Student: What surface does this minibinder cover on its target, an outer membrane beta-barrel protein from Silanimonas sp.?

Target sequence: MNRTTLSALLGLALALAAAPAAQAAESPLSYTYVEAHYNNLNIDVVDDLDLSGNGGGINASLAFGESDFYGFAGYETASGEFVDVDFDLGRLTGGVGYALPIDERLHVLGEVAYVDYRGEASRDGESEDANVDGYRVSVGLRGLMADNLEGIAKIGYTLVEDSGYTLFDGAVAEMGVRWHIDRAWSAGLSTELGDGINSFKLGLRLQW

Starting binder, 78 residues: DKEATRKEIVLIINVIKLLFYLKNRGFFGGKVKTIDDLIDFVEDNKDMVLEAVDFMGFDVDDEEFVEQMLEFLKKLAK

Modelled complex:
């Protein structure tokens, strides 16, 4: 992670930590939260050429006052080995969303985000890095399937460029469940499926 | 030899980028499933692969890149 990315992530984390948020949230479907997670990432090029890695990440979200808008940011990593080369992959996400409450139990979401993919490969003390970035737009549903069980489903489209050409673009899907331990804490399990890039997350969220 | 290690790492990064680009753009047509299929695809469609390499603009000669990529893929297949 370079200094500019680290500084931006730290600034967002400090801003979110300064929010008046010692209180438990009233609604299980809060848009003001922080989350830490384990993640597993798989990149499938062909059947016998794939990369997989494990790591962790953080996500944060902040509801904008009494509006239905929220802002979010996150950073996640995964590490592994490929052809005797150690790799570290990272994704920085930042965006804004709108949560339309259909009722107390169901929200329709629209989101736009900037995404920055980073990779570092190293062997024998030598390393090289690369990054590509782009945008994602998505729509989704977030709702209570039971009093303490939340579901989420999103579909979106990601476009990523590298040096003036589209490296890839494609549909992505996210599906997940979240068990609310109490008004403040929840545990979640989710998967993201894209064109050749898949991930799985298991995390713990503290909301306000 | 540090420079040689660094150049190999750069090659691997650029090969993965090219393969991902070709796959995402539909050049494989669903027939490329293994590394051996990739090698055959590149050898059978060398002019098209060279055009893609040229379009992507790696910091190495296009034909040299394709040769290095084939060598890398053949090593992986073994």
């Amino acid at each position: 992670m370079n200094r500019t990315t680290l500084s931006a992530l730290l600034g967002l984390a400090l801003a979110l930590a300064a929010a008046p948020a010692a209180q438990a949230a009233e609604s299980p479907l809060s848009y003001t939260y922080v989350e830490a997670h384990y993640n597993n990432l798989n990149i499938d090029v062909v059947d016998d050429l794939d990369l997989s890695g494990n790591g962790g990440g953080i996500n944060a979200s902040l509801a904008f006052g009494e509006s239905d808008f929220y802002g979010f940011a996150g950073y996640e990593t995964a590490s592994g080995e490929f052809v005797d080369v150690d790799f570290d992959l990272g994704r920085l996400t930042g965006g804004v969303g709108y949560a339309l409450p259909i009722d107390e139990r169901l929200h329709v979401l629209g989101e736009v985000a900037y995404v920055d993919y980073r990779g570092e490969a190293s062997r024998d003390g030598e390393s090289e890095d690369a990054n590509v970035d782009g945008y994602r737009v998505s729509v989704g549903l977030r709702g209570l399937m039971a009093d303490n069980l939340e579901g989420i489903a999103k579909i979106g489209y990601t476009l990523v460029e590298d040096s003036g050409y589209t490296l890839f673009d494609g549909a992505v899907a996210e599906m997940g469940v979240r068990w609310h331990i109490d008004r403040a804490w929840s545990a979640g399990l989710s998967t993201e499926l894209g064109d050749g890039i898949n991930s799985f997350k298991l995390g713990l969220r503290l909301q306000w | 030899d540090k420079e040689a290690t660094r150049k190999e790492i750069v090659l691997i990064i650029n090969v993965i980028k090219l393969l991902f680009y070709l796959k995402n753009r539909g050049f494989f047509g669903g027939k490329v499933k293994t590394i051996d299929d990739l090698i055959d695809f590149v050898e059978d469609n060398k002019d098209m692969v060279l055009e893609a390499v040229d379009f992507m603009g790696f910091d190495v000669d296009d034909e040299e890149f394709v040769e290095q990529m084939l060598e890398f893929l053949k090593k992986l297949a073994k």

Tutor: It lies across strands and neighboring loops where hydrophobic side chains sit among many acidic ones, with its first helix making most of the contact. Every structure here, and every rise, fall or lack of change in binding, is a computational estimate rather than a measurement.

Student: Call the best design so far the reference. Say we put Ile9Thr and Leu38Phe into the starting binder. Gain, loss or no real change?

Tutor: A predicted loss. In helix 1, Ile9 rests against the target's Ala121, Ser122, Glu126 and Glu128, whereas the smaller, polar threonine keeps only Ala121. In helix 2, Phe38 loses leucine's contact with target Val46. Either could be responsible, and the starting design remains the reference.

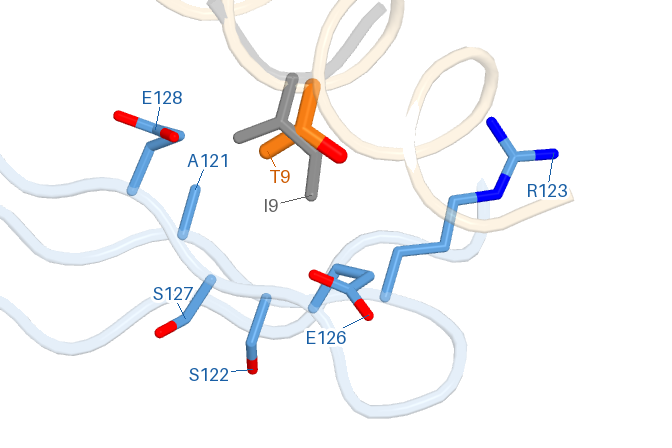
Ile9Thr, with the old side chain gray, the new one orange, and target residues including Ala121, Glu126 and Glu128 blue. Only one of the repeated predictions is pictured each time, with dashes for its possible hydrogen bonds; a bond that most other predictions lack is treated as absent in the text.

Student: Would a variant with Arg6Pro, Asn24Lys and Thr34Lys outcompete the reference?

Tutor: No, it is predicted to lose badly. In the reference, Arg6 forms a salt bridge with target Glu128, Asn24 meets target Phe168 and the Asp169 backbone, and Thr34 touches target Asp48. The variant cannot be placed reliably, so its contacts are unknown. Proline may disrupt helix 1, though the three effects cannot be separated.

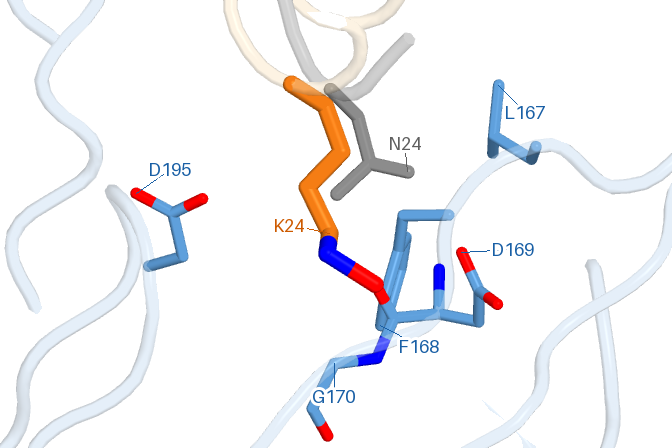
Asn24Lys beside target Leu167, Phe168, Asp169 and Asp195.

Student: Thr5Asn, Val32Tyr and Phe72Trp: good or bad for binding?

Tutor: Neither, really. Predicted binding holds steady. Thr5 lies against target Arg123 and Glu126, while asparagine hydrogen-bonds to Arg123 instead. Binder loop position 32 only grazes target Val46 either way, and Trp72 in helix 3 adds target Phe82 to the existing Val83 contact. Losses elsewhere, including binder Arg25's salt bridge to target Asp169, may offset this. None is kept.

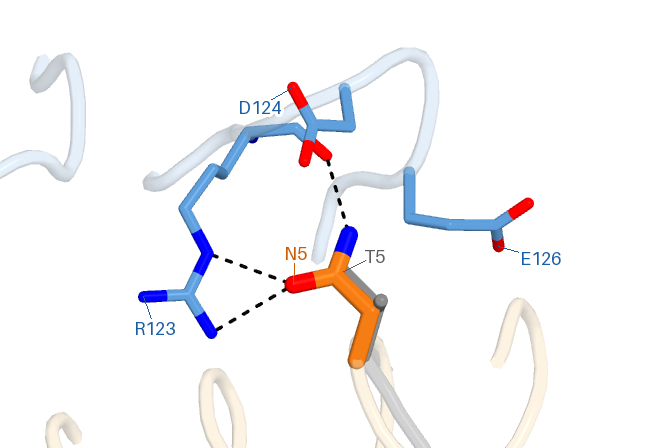
Thr5Asn with target Arg123, Asp124 and Glu126.

Student: What is the expected outcome of Asn24Asp, Ile35Ser and Met56Asn?

Tutor: Likely impaired relative to the reference. Asp24 keeps asparagine's contacts but brings negative charge near target Asp169 and Asp195. Ser35 hydrogen-bonds to target Asp48 but gives up isoleucine's packing against Asp48 and Leu49. Asn56 stays on target Tyr165 and adds a hydrogen bond. Repulsion and lost packing plausibly outweigh the new bonds.

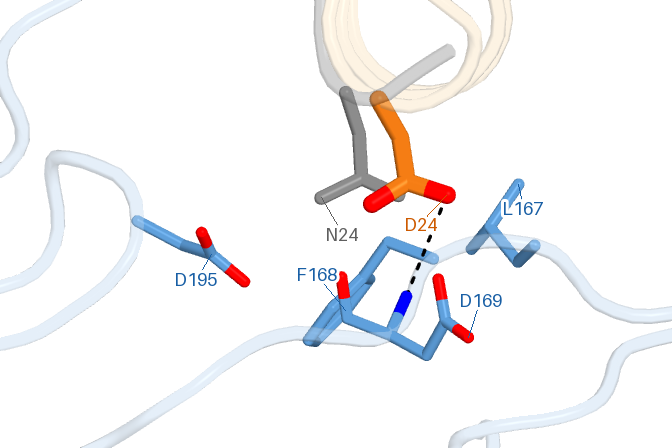
Asn24Asp near target Phe168, Asp169 and Asp195.

Student: Should I expect Ile9Leu with Leu38Tyr to boost binding?

Tutor: Yes, a boost is predicted. Leu9 retains isoleucine's partners and also reaches target Val85 and Ser127, perhaps because branching farther from the backbone suits this patch. Tyr38 keeps target Val46 and adds a hydrogen bond to the Asp47 backbone. Binder Arg6 also gains a salt bridge with target Glu126. Either replacement may be the cause, and both enter the reference.

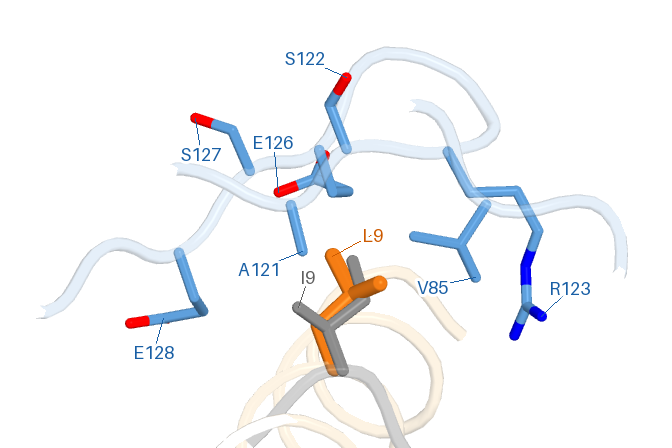
Ile9Leu among target Val85, Ala121, Ser122, Glu126, Ser127 and Glu128.

Student: After Ile16Tyr and Leu50Ile, does binding go down?

Tutor: No, computed binding goes up instead. Ile16, in helix 1, touches target Val45 and Phe82. Tyrosine instead lies against target Leu49 and Leu51 and hydrogen-bonds to the Leu49 backbone, a natural role for a hydrophobic ring with a polar tip. Binder position 50 has no lasting target contact before or after, so Tyr16 is the likelier contributor, though unproven. Both carry forward.

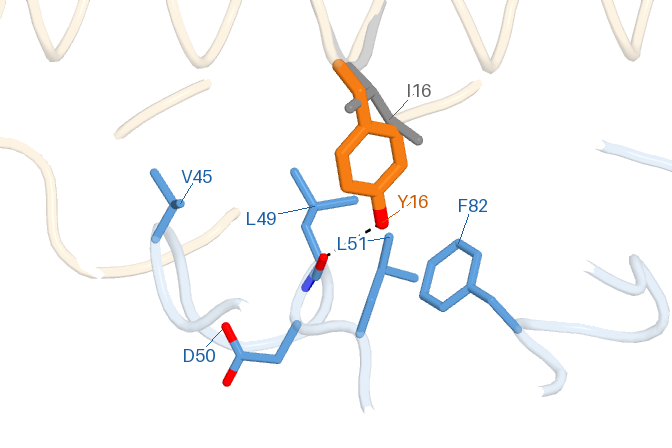
Ile16Tyr with target Val45, Leu49, Leu51 and Phe82.

Student: Suppose we introduce Glu8Arg, Tyr16Val and Ile35Leu. Gain, loss or little change?

Tutor: A large predicted loss, with the binder sitting differently. Arg8 gives up glutamate's salt bridge to target Arg123 and touches Ala130. Val16 loses target Leu49, meeting Leu51 and Phe87. Leu35 moves from target Asp48 and Leu49 to Val85 and Arg123. Reversing a charge and removing the ring could both unsettle the pose, but such a shift obscures individual effects.

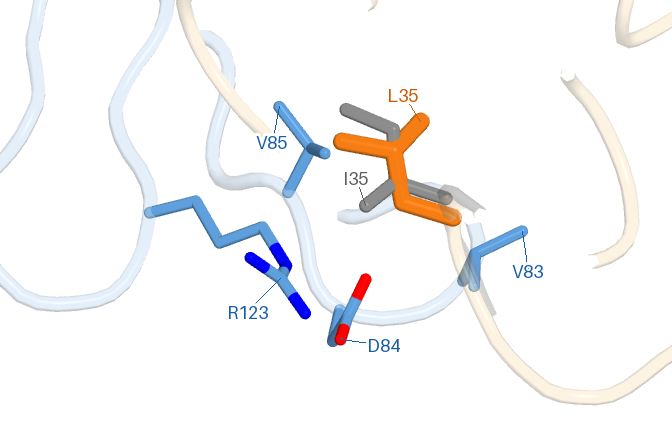
Ile35Leu, with the old binder laid onto the new pose, near target Val83, Asp84, Val85 and Arg123.

Student: Would Leu19Ile with Lys33Thr outcompete the reference?

Tutor: Plausibly not; they are predicted to be evenly matched. Leu19 touches target Val45, Val46 and Leu49, while isoleucine keeps just Val45. Thr33 preserves lysine's hydrogen bond with target Asp47, which joins backbone to backbone and so probably depends little on the side chain. The reference stands.

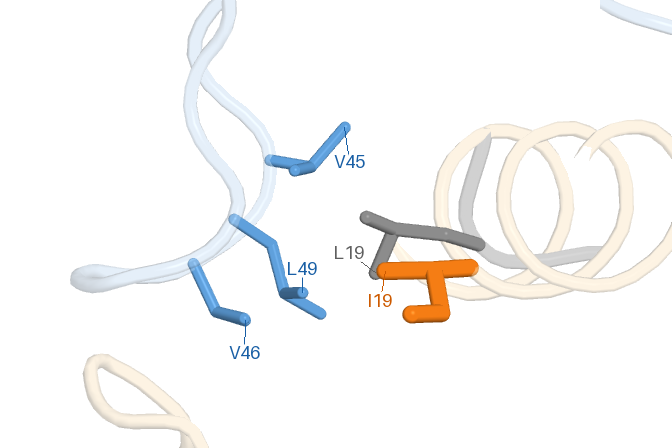
Leu19Ile beside target Val45, Val46 and Leu49.

Student: Lys23Arg plus Arg25Gln: good idea or bad?

Tutor: Neither, as modelled binding stays about level. Arg23 keeps lysine's contact with target Val45 and its salt bridge to Asp195, adding a hydrogen bond to that residue's backbone. Gln25 loses the salt bridge to target Asp169 and merely brushes Thr166. The effects may cancel, or both may be small. This variant is not adopted.

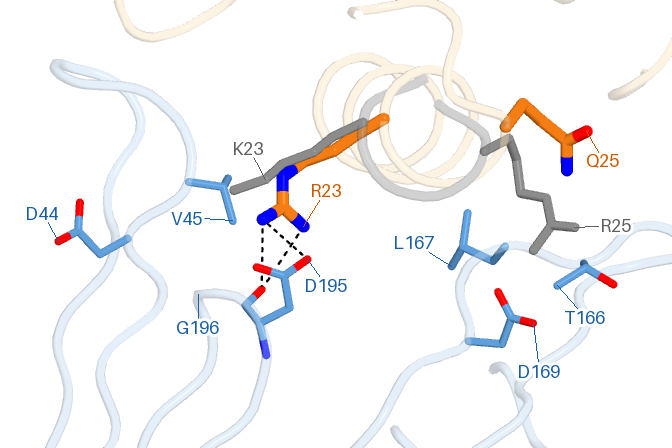
Lys23Arg and Arg25Gln with target Val45, Thr166, Asp169 and Asp195.

Student: How are Leu9Tyr and Ile13Met expected to compare with the reference?

Tutor: Binding is predicted to be severely impaired. Tyr9 keeps leucine's partners and adds target Arg123, including a hydrogen bond to its backbone. Met13 adds target Glu120 to Ala121, Asp129 and Glu128. However, binder Arg6 loses its salt bridge to target Glu128. Crowding is possible, but the contacts do not readily explain so large a drop.

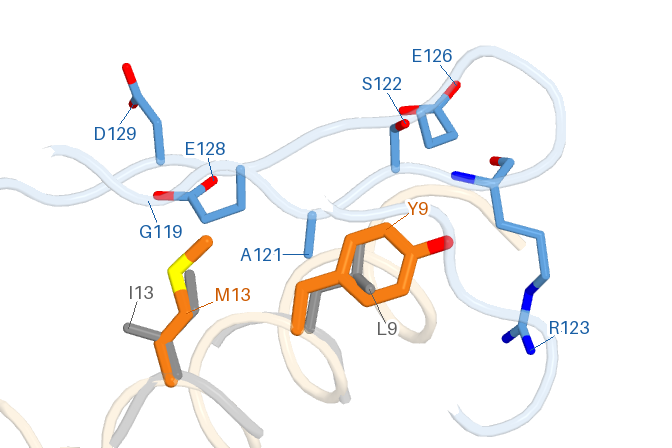
Leu9Tyr and Ile13Met against target Ala121, Arg123, Glu126, Glu128 and Asp129.

Student: Should I expect a boost from Ile12Val and Tyr38Gln?

Tutor: No, expect a decline. Ile12 only skims target Val85, and the shorter valine has no stable partner. Tyr38, which by now rests on target Leu49, gives way to a glutamine touching Val46. Binder Leu73 also loses target Leu49, so thinner hydrophobic cover there may contribute.

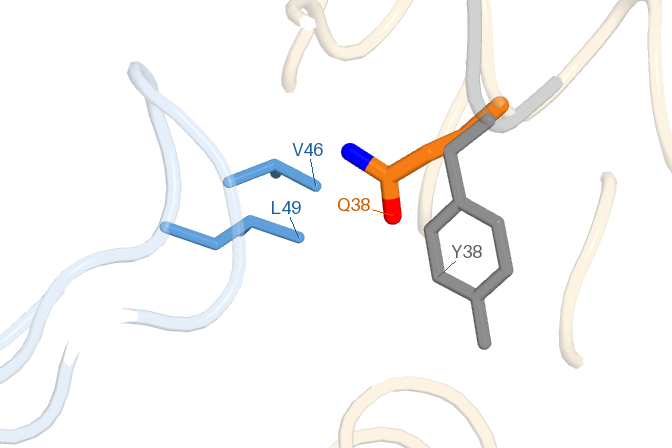
Tyr38Gln near target Val46 and Leu49.

Student: With Thr5Glu and Leu19His, does binding fall?

Tutor: No, it is predicted to stay level. Glu5 retains threonine's contacts and forms a salt bridge with target Arg123, but sits near the like-charged Asp124, which may cancel the benefit. His19 keeps target Val45 while losing Val46 and Leu49. The reference is unchanged.

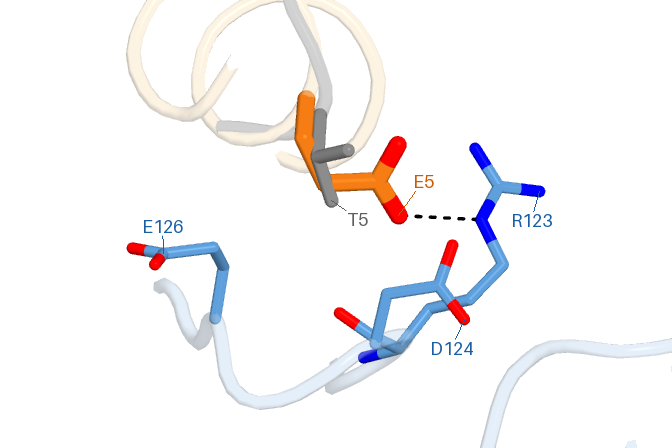
Thr5Glu beside target Arg123, Asp124 and Glu126.

Student: Say we make Phe20Ile, Lys23Arg and Phe55Met. Gain, loss or no real change?

Tutor: A predicted gain. Phe20 contacts target Ile43, Val45 and Ile197, whereas Ile20 settles against Leu167 and Phe168. Arg23 again adds a hydrogen bond to the target's Asp195 backbone, and Met55 stays on target Tyr165. Since Lys23Arg also appears in a neutral variant, the hydrophobic replacements may matter more, but none is isolated. All three join the reference.

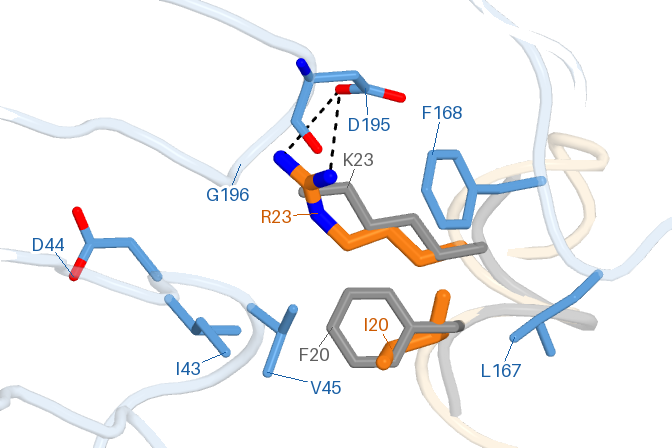
Lys23Arg and Phe20Ile with target Ile43, Val45, Leu167, Phe168 and Asp195.

Student: Would Leu9Ile with Leu19His outcompete this reference?

Tutor: No, it is expected to lose by a wide margin. Ile9 no longer reaches target Val85 and Ser127. His19 hydrogen-bonds to the target's Val45 backbone but loses Val46 and Leu49, and binder Tyr16 lets go of target Leu49 too. The earlier neutral variant with His19 casts suspicion on Ile9, although the surrounding residues differ here.

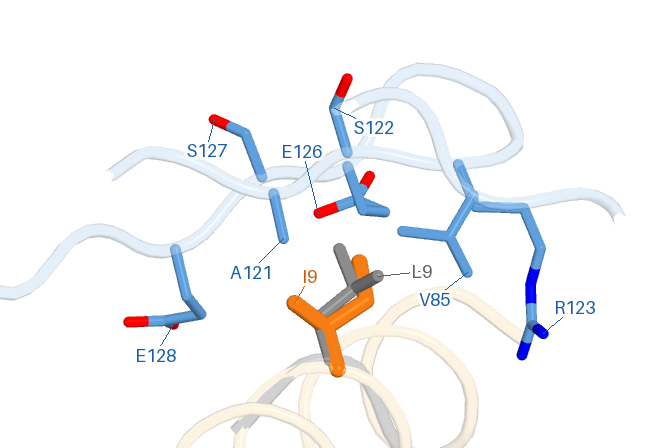
Leu9Ile with target Val85, Ala121, Ser127 and Glu128.

Student: Leu9Ile and Ile35Lys: good or bad for binding?

Tutor: Bad; predicted binding drops sharply. Ile9 again loses target Val85 and Ser127, and in both these variants binder Ile13 loses target Asp129. Lys35 touches target Asp48 without forming a salt bridge and gives up Leu49. The recurring pattern suggests that shape matters at position 9, though lysine may add its own cost.

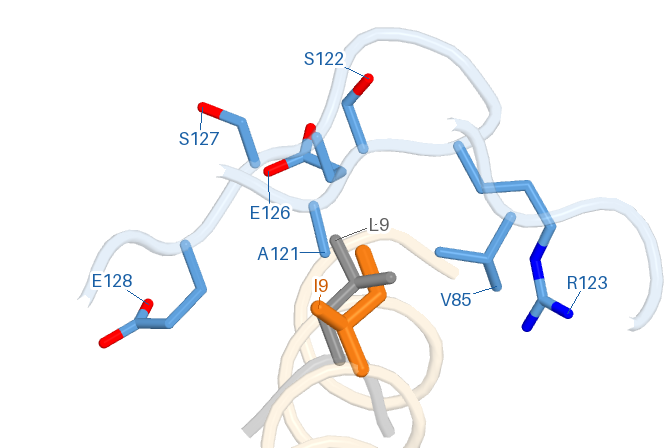
Leu9Ile amid target Val85, Ser122, Glu126 and Ser127.

Student: Which design comes out best overall?

Tutor: The one carrying Ile9Leu, Ile16Tyr, Phe20Ile, Lys23Arg, Leu38Tyr, Leu50Ile and Phe55Met. It is predicted to bind far better than the start, with a confidently modelled interface, although Tyr38 and Ile50 make no persistent target contact in it.

Its sequence: DKEATRKELVLIINVYKLLIYLRNRGFFGGKVKTIDDYIDFVEDNKDMVIEAVDMMGFDVDDEEFVEQMLEFLKKLAK

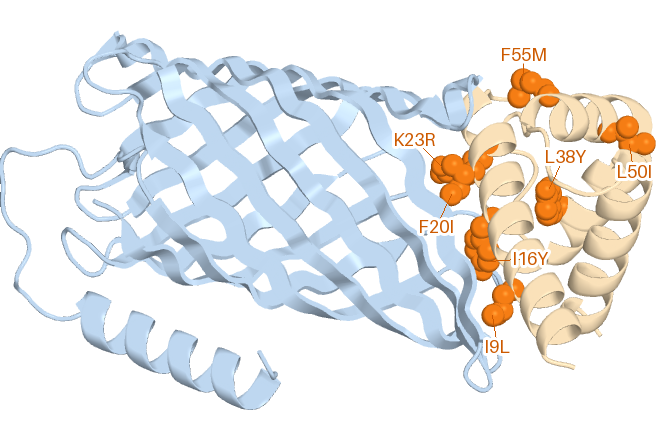
The whole final complex, with the target pale blue, the binder pale orange and side chains that differ from the start as orange spheres.

Student: So what does this target want from a binder?

Tutor: The predictions favor well-fitted hydrophobic side chains along helix 1, though replacements always come in groups, so each preference is an inference. Leucine at 9 spans the target strands from Val85 to Ser127. Tyrosine at 16 offers packing and a hydrogen bond at target Leu49. Isoleucine at 20 meets target Leu167 and Phe168. From helix 2, Ile35 covers target Leu49, while Met55 and Met56 rest on target Tyr165.

Around these, the favored design pairs opposite charges: binder Arg6, Lys17, Arg23 and Arg25 face target acids, and binder Glu8 faces target Arg123. Binder positions 5 and 33 appear tolerant.

The predictions argue against threonine, isoleucine or tyrosine at 9, proline within helix 1, an acid at 24, and serine or lysine at 35. They also discourage giving up Glu8 and Tyr16 together, or trading away hydrophobic packing just to add a hydrogen bond.